A protein surface that mixes oily side chains with charges of both signs poses a double problem. A partner must cover the nonpolar groups, yet compensate any polar group from which it strips water. The site in this case, on a FliG C-terminal domain-containing protein from Pseudomonadota, was such a surface: leucine, isoleucine and methionine lay among serines, acidic residues and an arginine, on helices and adjoining loops. The structures and effects on binding described here were plausible estimates from computational prediction, and none was measured.

The target sequence was: KLAPLPENLVDVDDRSIQRLLQEVDSESLLIALKGAEQPLREKFLRNMSQRAADILRDDLANRGPVRLSQVENEQKAILLIVRRLAETGEMVIGSGEDTYV

The starting design, a 92-residue minibinder, was: MSKEVKEKIEKILELLKYVPNSERLKIIMVLENTANDPEASDEQLVKVLEKALKFVEKNKDKPMPGLDPEKQKKAIKELEELLKEAIKLLKQ

Folding the sequences together gives this model.
């Protein structure tokens, strides 16, 4: 079993986030982002068009409480997608984005 | 793609928010990305539009909380017409 991917997607380049957004189920994204910290939530929203971001913001505001276990499950599902995209070269993750410049 | 198709796609994107299914977000994102991609073929765009039309047809009778049902019904009717017109124009 492979080690978990880094939890901090905020450091992944914007093109990779945009590619991830193409693969993620909208319901999974919504639930996962309800449990995310502001920087990560903003990272995803910034990589969407204004139209799409406005819709997601509204959905986040209108979605009722969700169980922590459900949030954790959806976040895991997204990380599995991240892992798959990284393995196929469709996402760039890891140490390259955290080098000092 | 022609100016006419581009205008129809912009209206389609505006109206998709009225479809009562959270997956409308993904449909919007894929359509925007494909329509703005200079390397996307008309065939790729048609496939995306056909998927959007199926999605709308599958979800059009479901209520959307917080939205006037008559406004929703009108928006969805216009959305279906625009989708069919855009597909037809691209297949010419």
């Amino acid at each position: 079993k492979l080690a978990p991917l880094p939890e901090n997607l905020v450091d992944v380049d914007d093109r990779s986030i945009q590619r991830l957004l193409q693969e993620v189920d909208s319901e999974s994204l919504l639930i996962a982002l309800k449990g995310a910290e502001q920087p990560l939530r903003e990272k995803f929203l910034r990589n969407m068009s204004q139209r799409a971001a406005d819709i997601l913001r509204d959905d986040l505001a209108n979605r009722g409480p969700v169980r922590l276990s459900q949030v954790e499950n959806e976040q895991k599902a997204i990380l599995l997608i991240v892992r798959r995209l990284a393995e196929t070269g469709e996402m760039v993750i890891g140490s390259g984005e955290d080098t000092y410049v | 793609m022609s100016k006419e198709v581009k205008e129809k796609i912009e209206k389609i994107l505006e109206l998709l928010k009225y479809v009562p299914n959270s997956e409308r977000l993904k449909i919007i994102m894929v359509l925007e990305n494909t329509a703005n991609d200079p390397e996307a073929s008309d065939e790729q765009l048609v496939k995306v539009l056909e998927k959007a039309l199926k999605f709308v047809e599958k979800n059009k009778d479901k209520p959307m909380p917080g939205l006037d049902p008559e406004k929703q019904k009108k928006a969805i009717k216009e959305l279906e017409e625009l989708l069919k017109e855009a597909i037809k124009l691209l297949k010419q």

The binder met the site with its first two helices. Each mutant was made from the best design so far, the baseline, and compared with it.

Phenylalanine in place of the binder's Leu25, in the second helix, was a predicted loss for binding. Leucine had rested against the target's Met48, Ala52, Ile55 and Leu56. The ring kept these partners and reached Ser26 and Leu29 as well. More contact evidently did not mean a better fit, perhaps because a broad, rigid ring suited this patch less well than a branched chain.

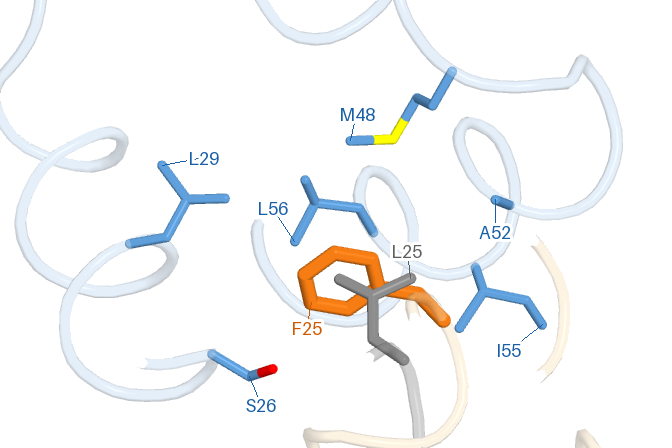
Phenylalanine (orange) in place of Leu25 (gray), with the target's Ser26, Leu29, Met48, Ala52, Ile55 and Leu56 in blue. In every panel, a dashed line is a polar contact in that particular model; a bond that most other predictions lack is treated as absent in the text.

With histidine in place of Glu10, in the first helix, the binder was expected to rank alongside the baseline. Glutamate had formed a salt bridge with the target's Arg51, which histidine only grazed. The bridge appeared dispensable, possibly because the binder's Glu32 also paired with that arginine. Glutamate was retained.

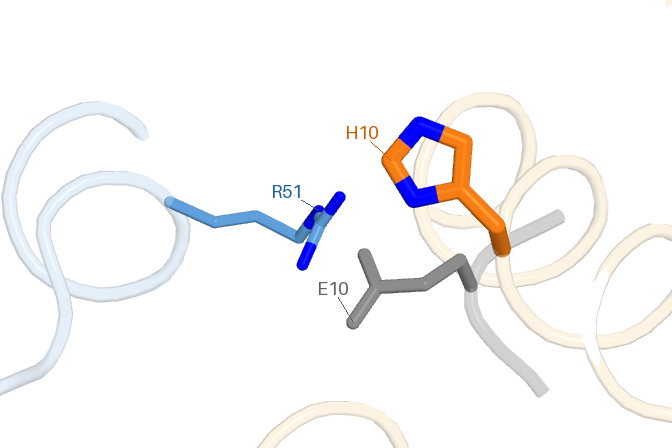
Histidine in place of Glu10, beside the target's Arg51.

The mutant with leucine in place of Glu23, in the second helix, was set aside as a weaker predicted binder. Glutamate had lain near the like charge of the target's Asp25, but had also hydrogen-bonded to the backbone of Ser26. Leucine found no stable partner, and the binder's Lys17, Lys26 and Met29 each lost a contact. Relieving the repulsion apparently did not repay these losses.

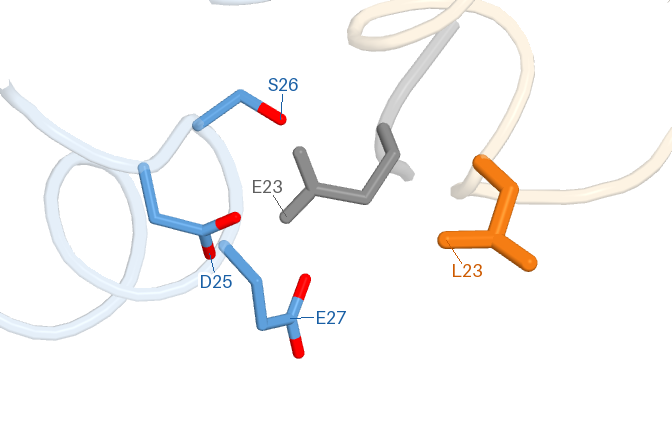
Leucine in place of Glu23, near the target's Asp25, Ser26 and Glu27.

Putting leucine in place of Glu32, further along that helix, was expected to make binding far weaker. Glutamate had both hydrogen-bonded to the target's Ser49 and formed a salt bridge with Arg51. A hydrocarbon side chain could do neither, which may explain why the mutant could not be placed on the target with confidence.

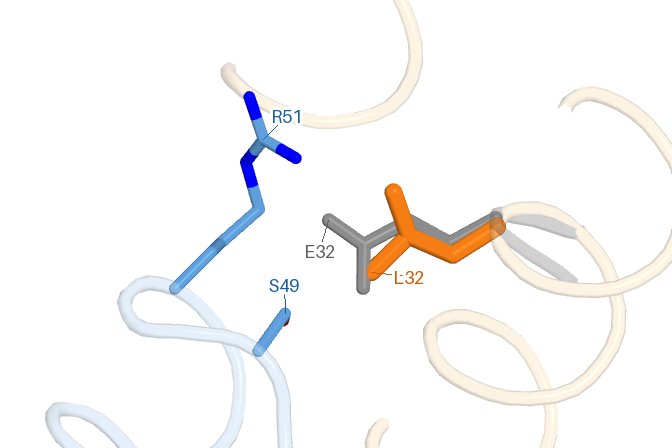
Leucine in place of Glu32, with the mutant laid onto the earlier design's pose near the target's Ser49 and Arg51.

When tryptophan was introduced in place of Leu13, in the first helix, the prediction was much looser binding. Leucine had lain against the target's Arg51, whose side chain offers a nonpolar stem as well as a charge. No reliable pose emerged for the mutant, and the bulky indole may simply have lacked room.

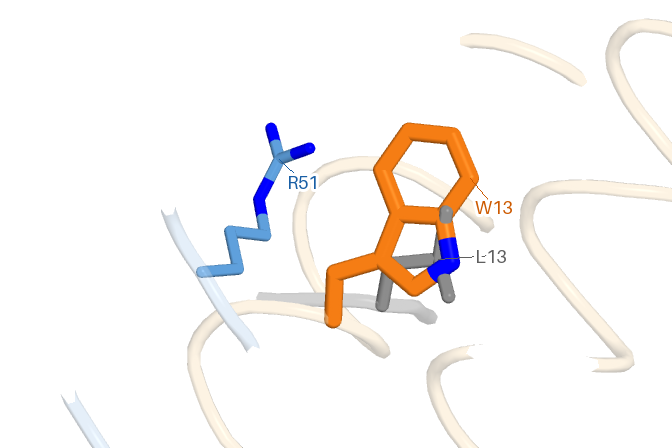
Tryptophan in place of Leu13, beside the target's Arg51.

Together, aspartate in place of Glu14 and asparagine in place of Ser22 raised predicted binding. In the first helix, Glu14 had hardly reached the target's Arg51, whereas the shorter aspartate formed a salt bridge with it. In the second, Ser22 had only brushed the target's Ser26 and Glu27, whereas asparagine hydrogen-bonded to Glu27. Either contact could have helped, and their effects could not be separated. Both substitutions entered the baseline.

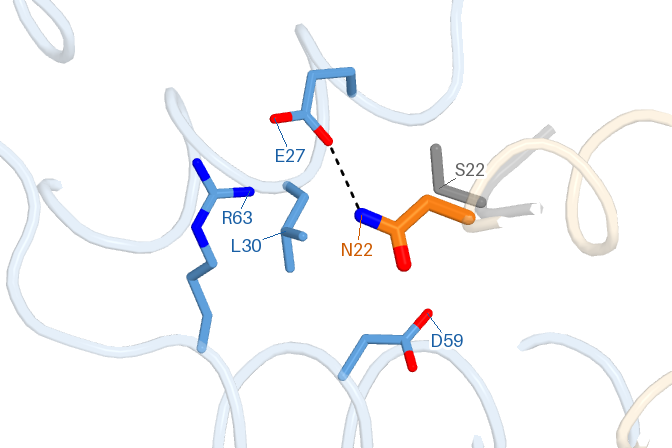
Asparagine in place of Ser22, with the target's Glu27, Leu30, Asp59 and Arg63.

Aspartate in place of Glu10, combined with phenylalanine in place of Glu32, was a large predicted loss. Both glutamates had paired with the target's Arg51, and Glu32 also with Ser49. The mutant had no dependable pose. Earlier single substitutions made position 32 the likelier cause, although a contribution from the shortened acid at position 10 could not be excluded.

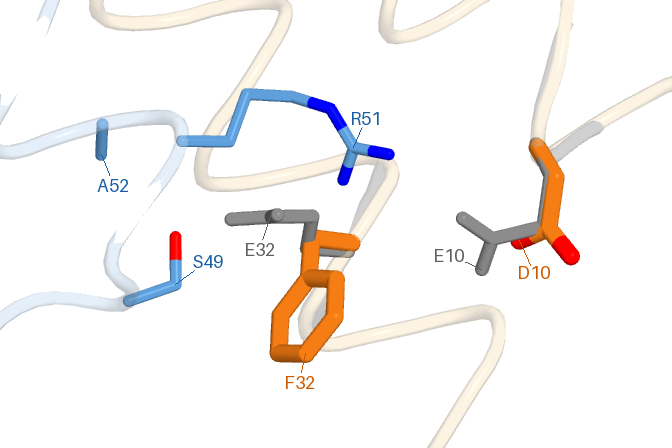
Phenylalanine in place of Glu32 and aspartate in place of Glu10, laid onto the earlier design's pose near the target's Ser49, Arg51 and Ala52.

With glutamine in place of Lys26, in the second helix, the binder was predicted to rank below the baseline. Lysine had made a backbone hydrogen bond to the target's Ser26. Glutamine kept it and added further hydrogen bonds and packing with that serine, but the binder's Lys17 lost the target's Ile55, and Leu25 lost Met48 while gaining Ser26. Those shifts, or the removal of a positive charge near an acidic loop, may have outweighed the new bonds.

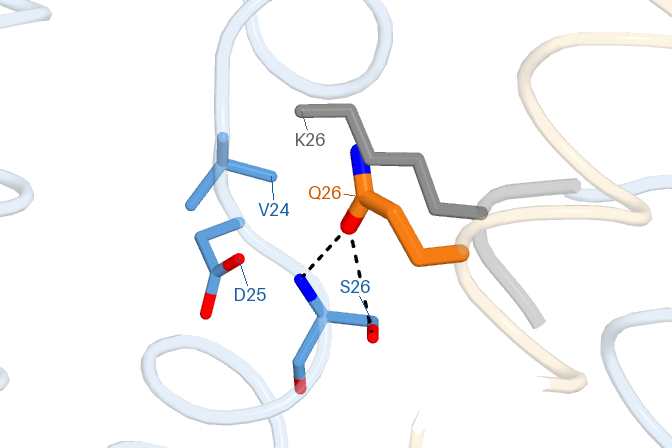
Glutamine in place of Lys26, beside the target's Val24, Asp25 and Ser26.

The mutant with methionine in place of Glu23 and asparagine in place of Ile28, both in the second helix, was discarded as a far weaker predicted binder. Glu23 had by then been resting on the target's Ser26, and methionine held no lasting contact. Ile28 had covered part of Arg51, whereas asparagine lay against Ile55, setting a polar amide on a nonpolar group. The binder's Lys26 also lost its backbone hydrogen bond. Either substitution could have been responsible.

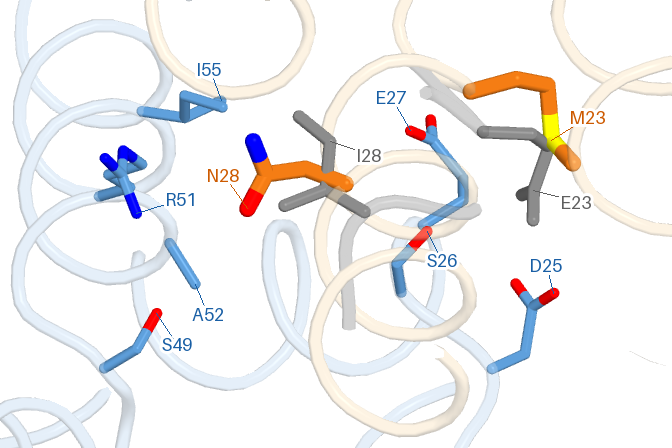
Asparagine in place of Ile28 and methionine in place of Glu23, with the target's Asp25, Ser26, Glu27, Ser49, Arg51, Ala52 and Ile55.

Methionine in place of Glu32 was expected to weaken binding greatly. The bonds to the target's Ser49 and Arg51 gave way to an uncertain pose. Since methionine is unbranched and flexible, the result suggested that this position depended on the carboxylate more than on shape.

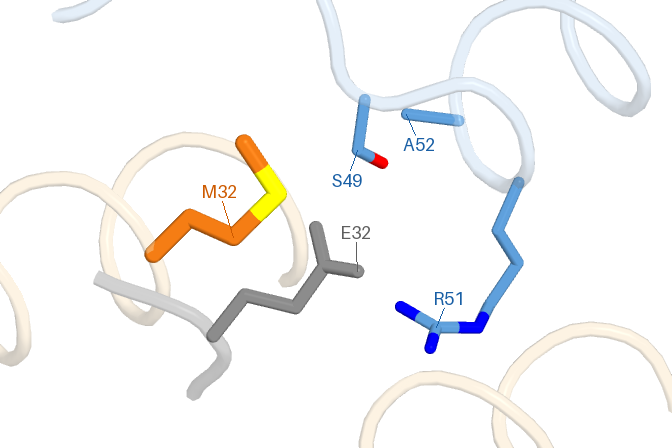
Methionine in place of Glu32, near the target's Ser49, Arg51 and Ala52.

On introducing isoleucine in place of Lys26, the modelled outcome was much looser binding. Lysine's backbone hydrogen bond to the target's Ser26 had not directly required its side chain, yet the mutant yielded no trustworthy pose. An uncharged residue that branches close to the backbone may have fitted poorly against this polar stretch.

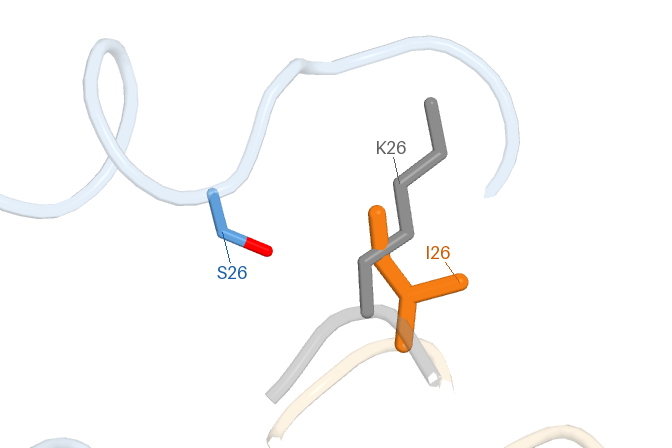
Isoleucine in place of Lys26, beside the target's Ser26.

Phenylalanine in place of Leu25, tried on the updated baseline, lowered predicted binding. The ring again added the target's Ser26 and Leu29 to leucine's partners. The binder's Glu23 and Arg24 gained contacts, but Lys26 lost its backbone hydrogen bond, consistent with a larger side chain nudging the helix out of position.

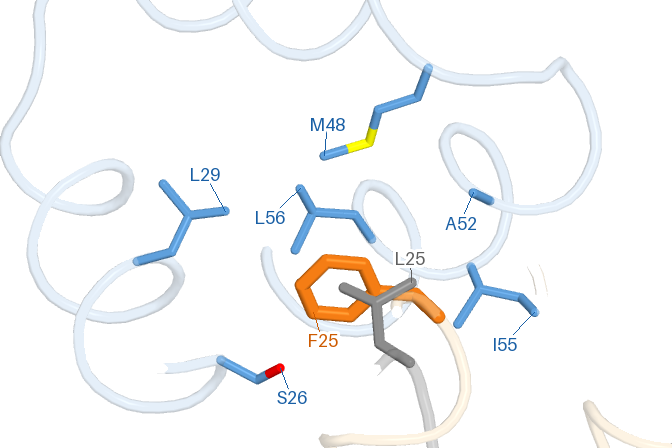
Phenylalanine in place of Leu25, among the target's Ser26, Leu29, Met48, Ala52, Ile55 and Leu56.

Lysine in place of Glu23 was a computed loss for binding. Charge reversal might have turned repulsion from the target's Asp25 into attraction, but no salt bridge formed. Lysine merely skimmed Ser26, on which glutamate had rested, and Glu27. The binder's Lys26 lost its backbone bond, and Met29 lost the target's Leu21. Glutamate's fit at this spot seemed to count for more than its unfavorable neighbor.

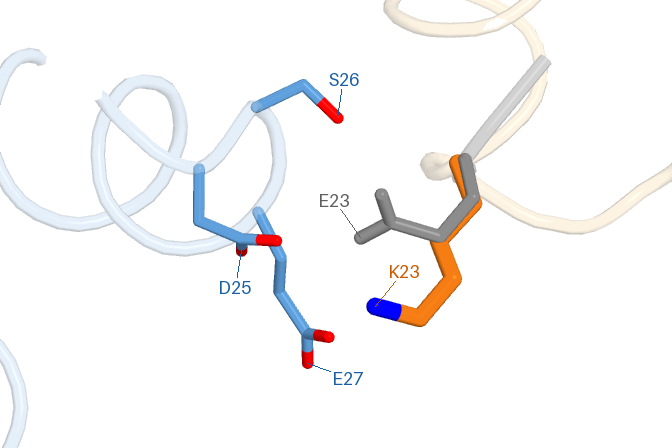
Lysine in place of Glu23, near the target's Asp25, Ser26 and Glu27.

With leucine in place of Glu32, now in the presence of Asp14 and Asn22, the binder was expected to rank far below the baseline. Without the carboxylate that had joined the target's Ser49 and Arg51, the pose was again unresolved. The extra acid at position 14 apparently could not stand in for it.

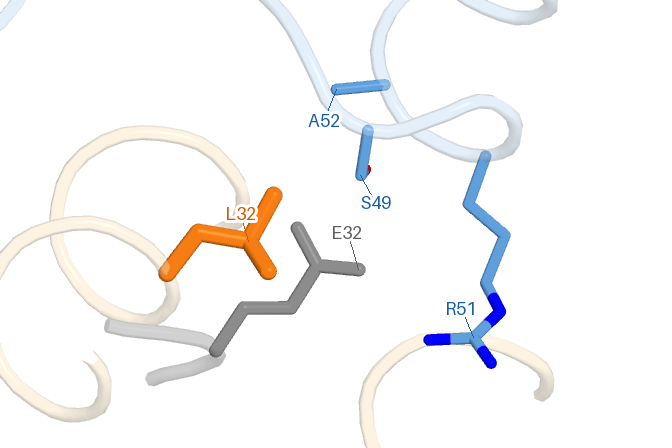
Leucine in place of Glu32, beside the target's Ser49 and Arg51.

The mutant with valine in place of Asn22 was kept as a stronger predicted binder. Asparagine's hydrogen bond to the target's Glu27 was exchanged for packing against Ser26 and Glu27. An exposed hydrogen bond competes with water and often yields little, so a compact group lying against the carbon atoms of these polar residues may have been worth more. Val22 joined Asp14 in the baseline.

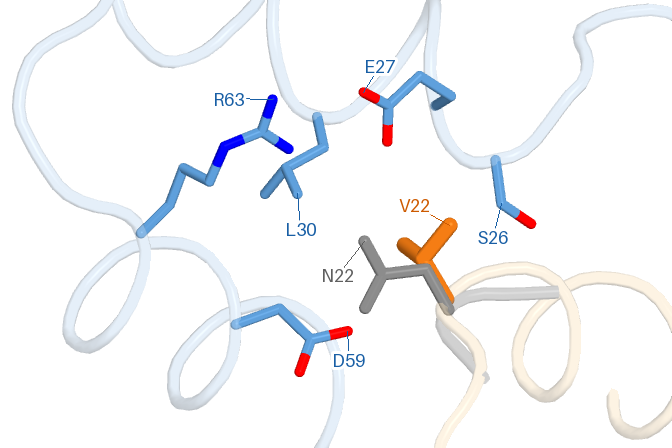
Valine in place of Asn22, with the target's Ser26, Glu27, Leu30, Asp59 and Arg63.

Putting phenylalanine in place of Lys26 was expected to make binding far weaker. In this baseline, lysine donated hydrogen bonds to the backbone of the target's Gln22 and Val24, besides keeping its own backbone bond to Ser26. The mutant had no well-defined pose. A phenyl ring cannot donate such bonds, and, like glutamine and isoleucine, it lacked the charge that presumably suited this region.

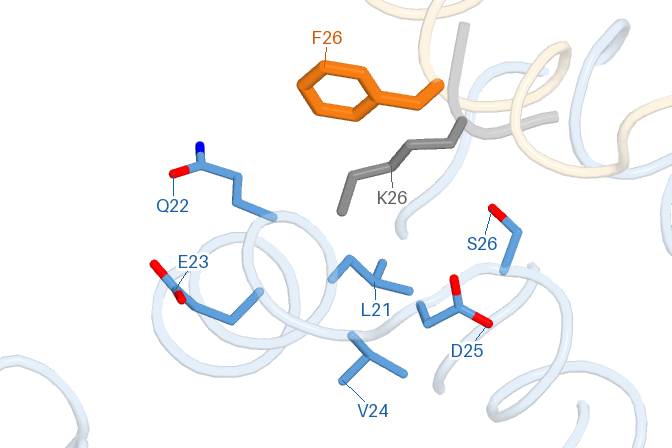
Phenylalanine in place of Lys26, along the target's Leu21, Gln22, Glu23, Val24, Asp25 and Ser26.

When serine was introduced in place of Val22 along with glutamine in place of Lys26, much looser binding was predicted. Serine traded valine's packing for a hydrogen bond to the target's Glu27. Glutamine concentrated its contacts on Ser26 and gave up lysine's bonds to Gln22 and Val24. Glutamine alone had cost less on an earlier baseline, so both substitutions may have contributed, despite added packing by the binder's Arg24, Leu25 and Met29.

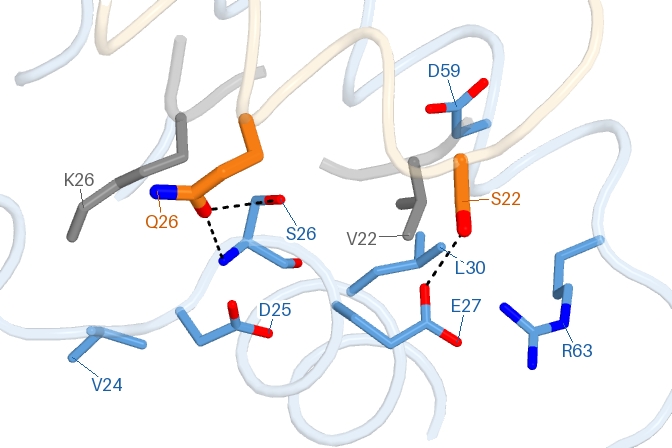
Glutamine in place of Lys26 and serine in place of Val22, with the target's Val24, Asp25, Ser26, Glu27, Leu30, Asp59 and Arg63.

Valine in place of Met29, in the second helix, raised predicted binding. Methionine had been touching only the target's Ala52, whereas valine settled against Leu21 and Gln22. The binder's Glu23 gained packing on the target's Asp25, and Lys26 moved its hydrogen bonding from the backbone of Gln22 and Val24 to that of the target's Glu23. The smaller side chain may have let the helix seat more snugly, and it was carried forward.

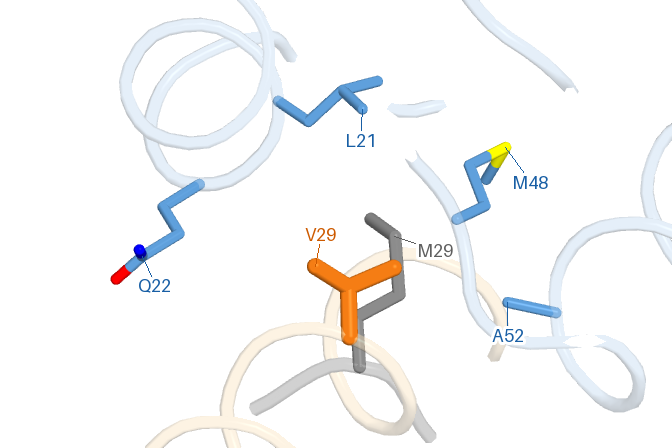
Valine in place of Met29, among the target's Leu21, Gln22, Met48 and Ala52.

This mutant, carrying Asp14, Val22 and Val29, was the best design overall. It was predicted to bind far better than the starting design, with a confidently modelled interface.

Its sequence was: MSKEVKEKIEKILDLLKYVPNVERLKIIVVLENTANDPEASDEQLVKVLEKALKFVEKNKDKPMPGLDPEKQKKAIKELEELLKEAIKLLKQ

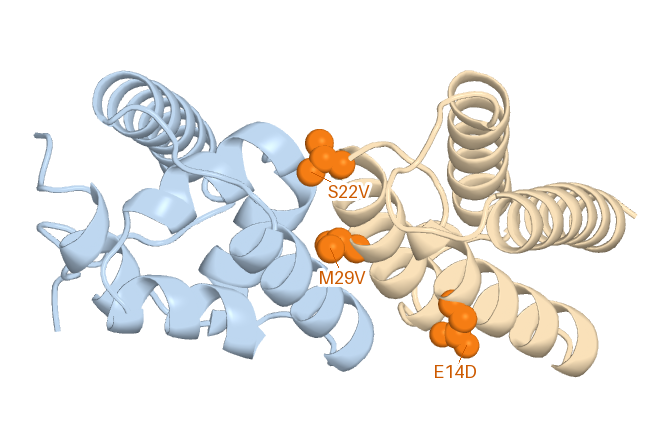
The final complex, with the target in pale blue, the binder in pale orange and the side chains that differ from the start as orange spheres.

The predictions favored a binder that surrounded the target's Arg51 with acids and aliphatic side chains. Glu32, which also engaged Ser49, tolerated none of the nonpolar replacements tried. Asp14 and Glu10 added salt bridges, although the latter appeared expendable. Leu13 and Ile28 lay along the arginine, and tryptophan at position 13 was strongly disfavored.

On the target's nonpolar patch of Met48, Ala52, Ile55 and Leu56, the predictions preferred leucine to phenylalanine at binder position 25. Beside it, the binder's Lys17 rested on Ile55 and Arg24 paired with Asp59, though neither was varied. Compact valines were favored at position 22, against the target's Ser26 and Glu27, and at position 29, against Leu21 and Gln22.

Along the target's acidic stretch, the predictions favored Lys26, which in the final model bonded to the backbone and formed a salt bridge with Asp25. They also favored the binder's Glu23, hydrogen-bonded to Ser26 and the backbone of Glu27, despite the like charge nearby. The changes to avoid were aromatic bulk at positions 13, 25 and 26, removal of the charge at 26 or 32, and a nonpolar or positive side chain at 23.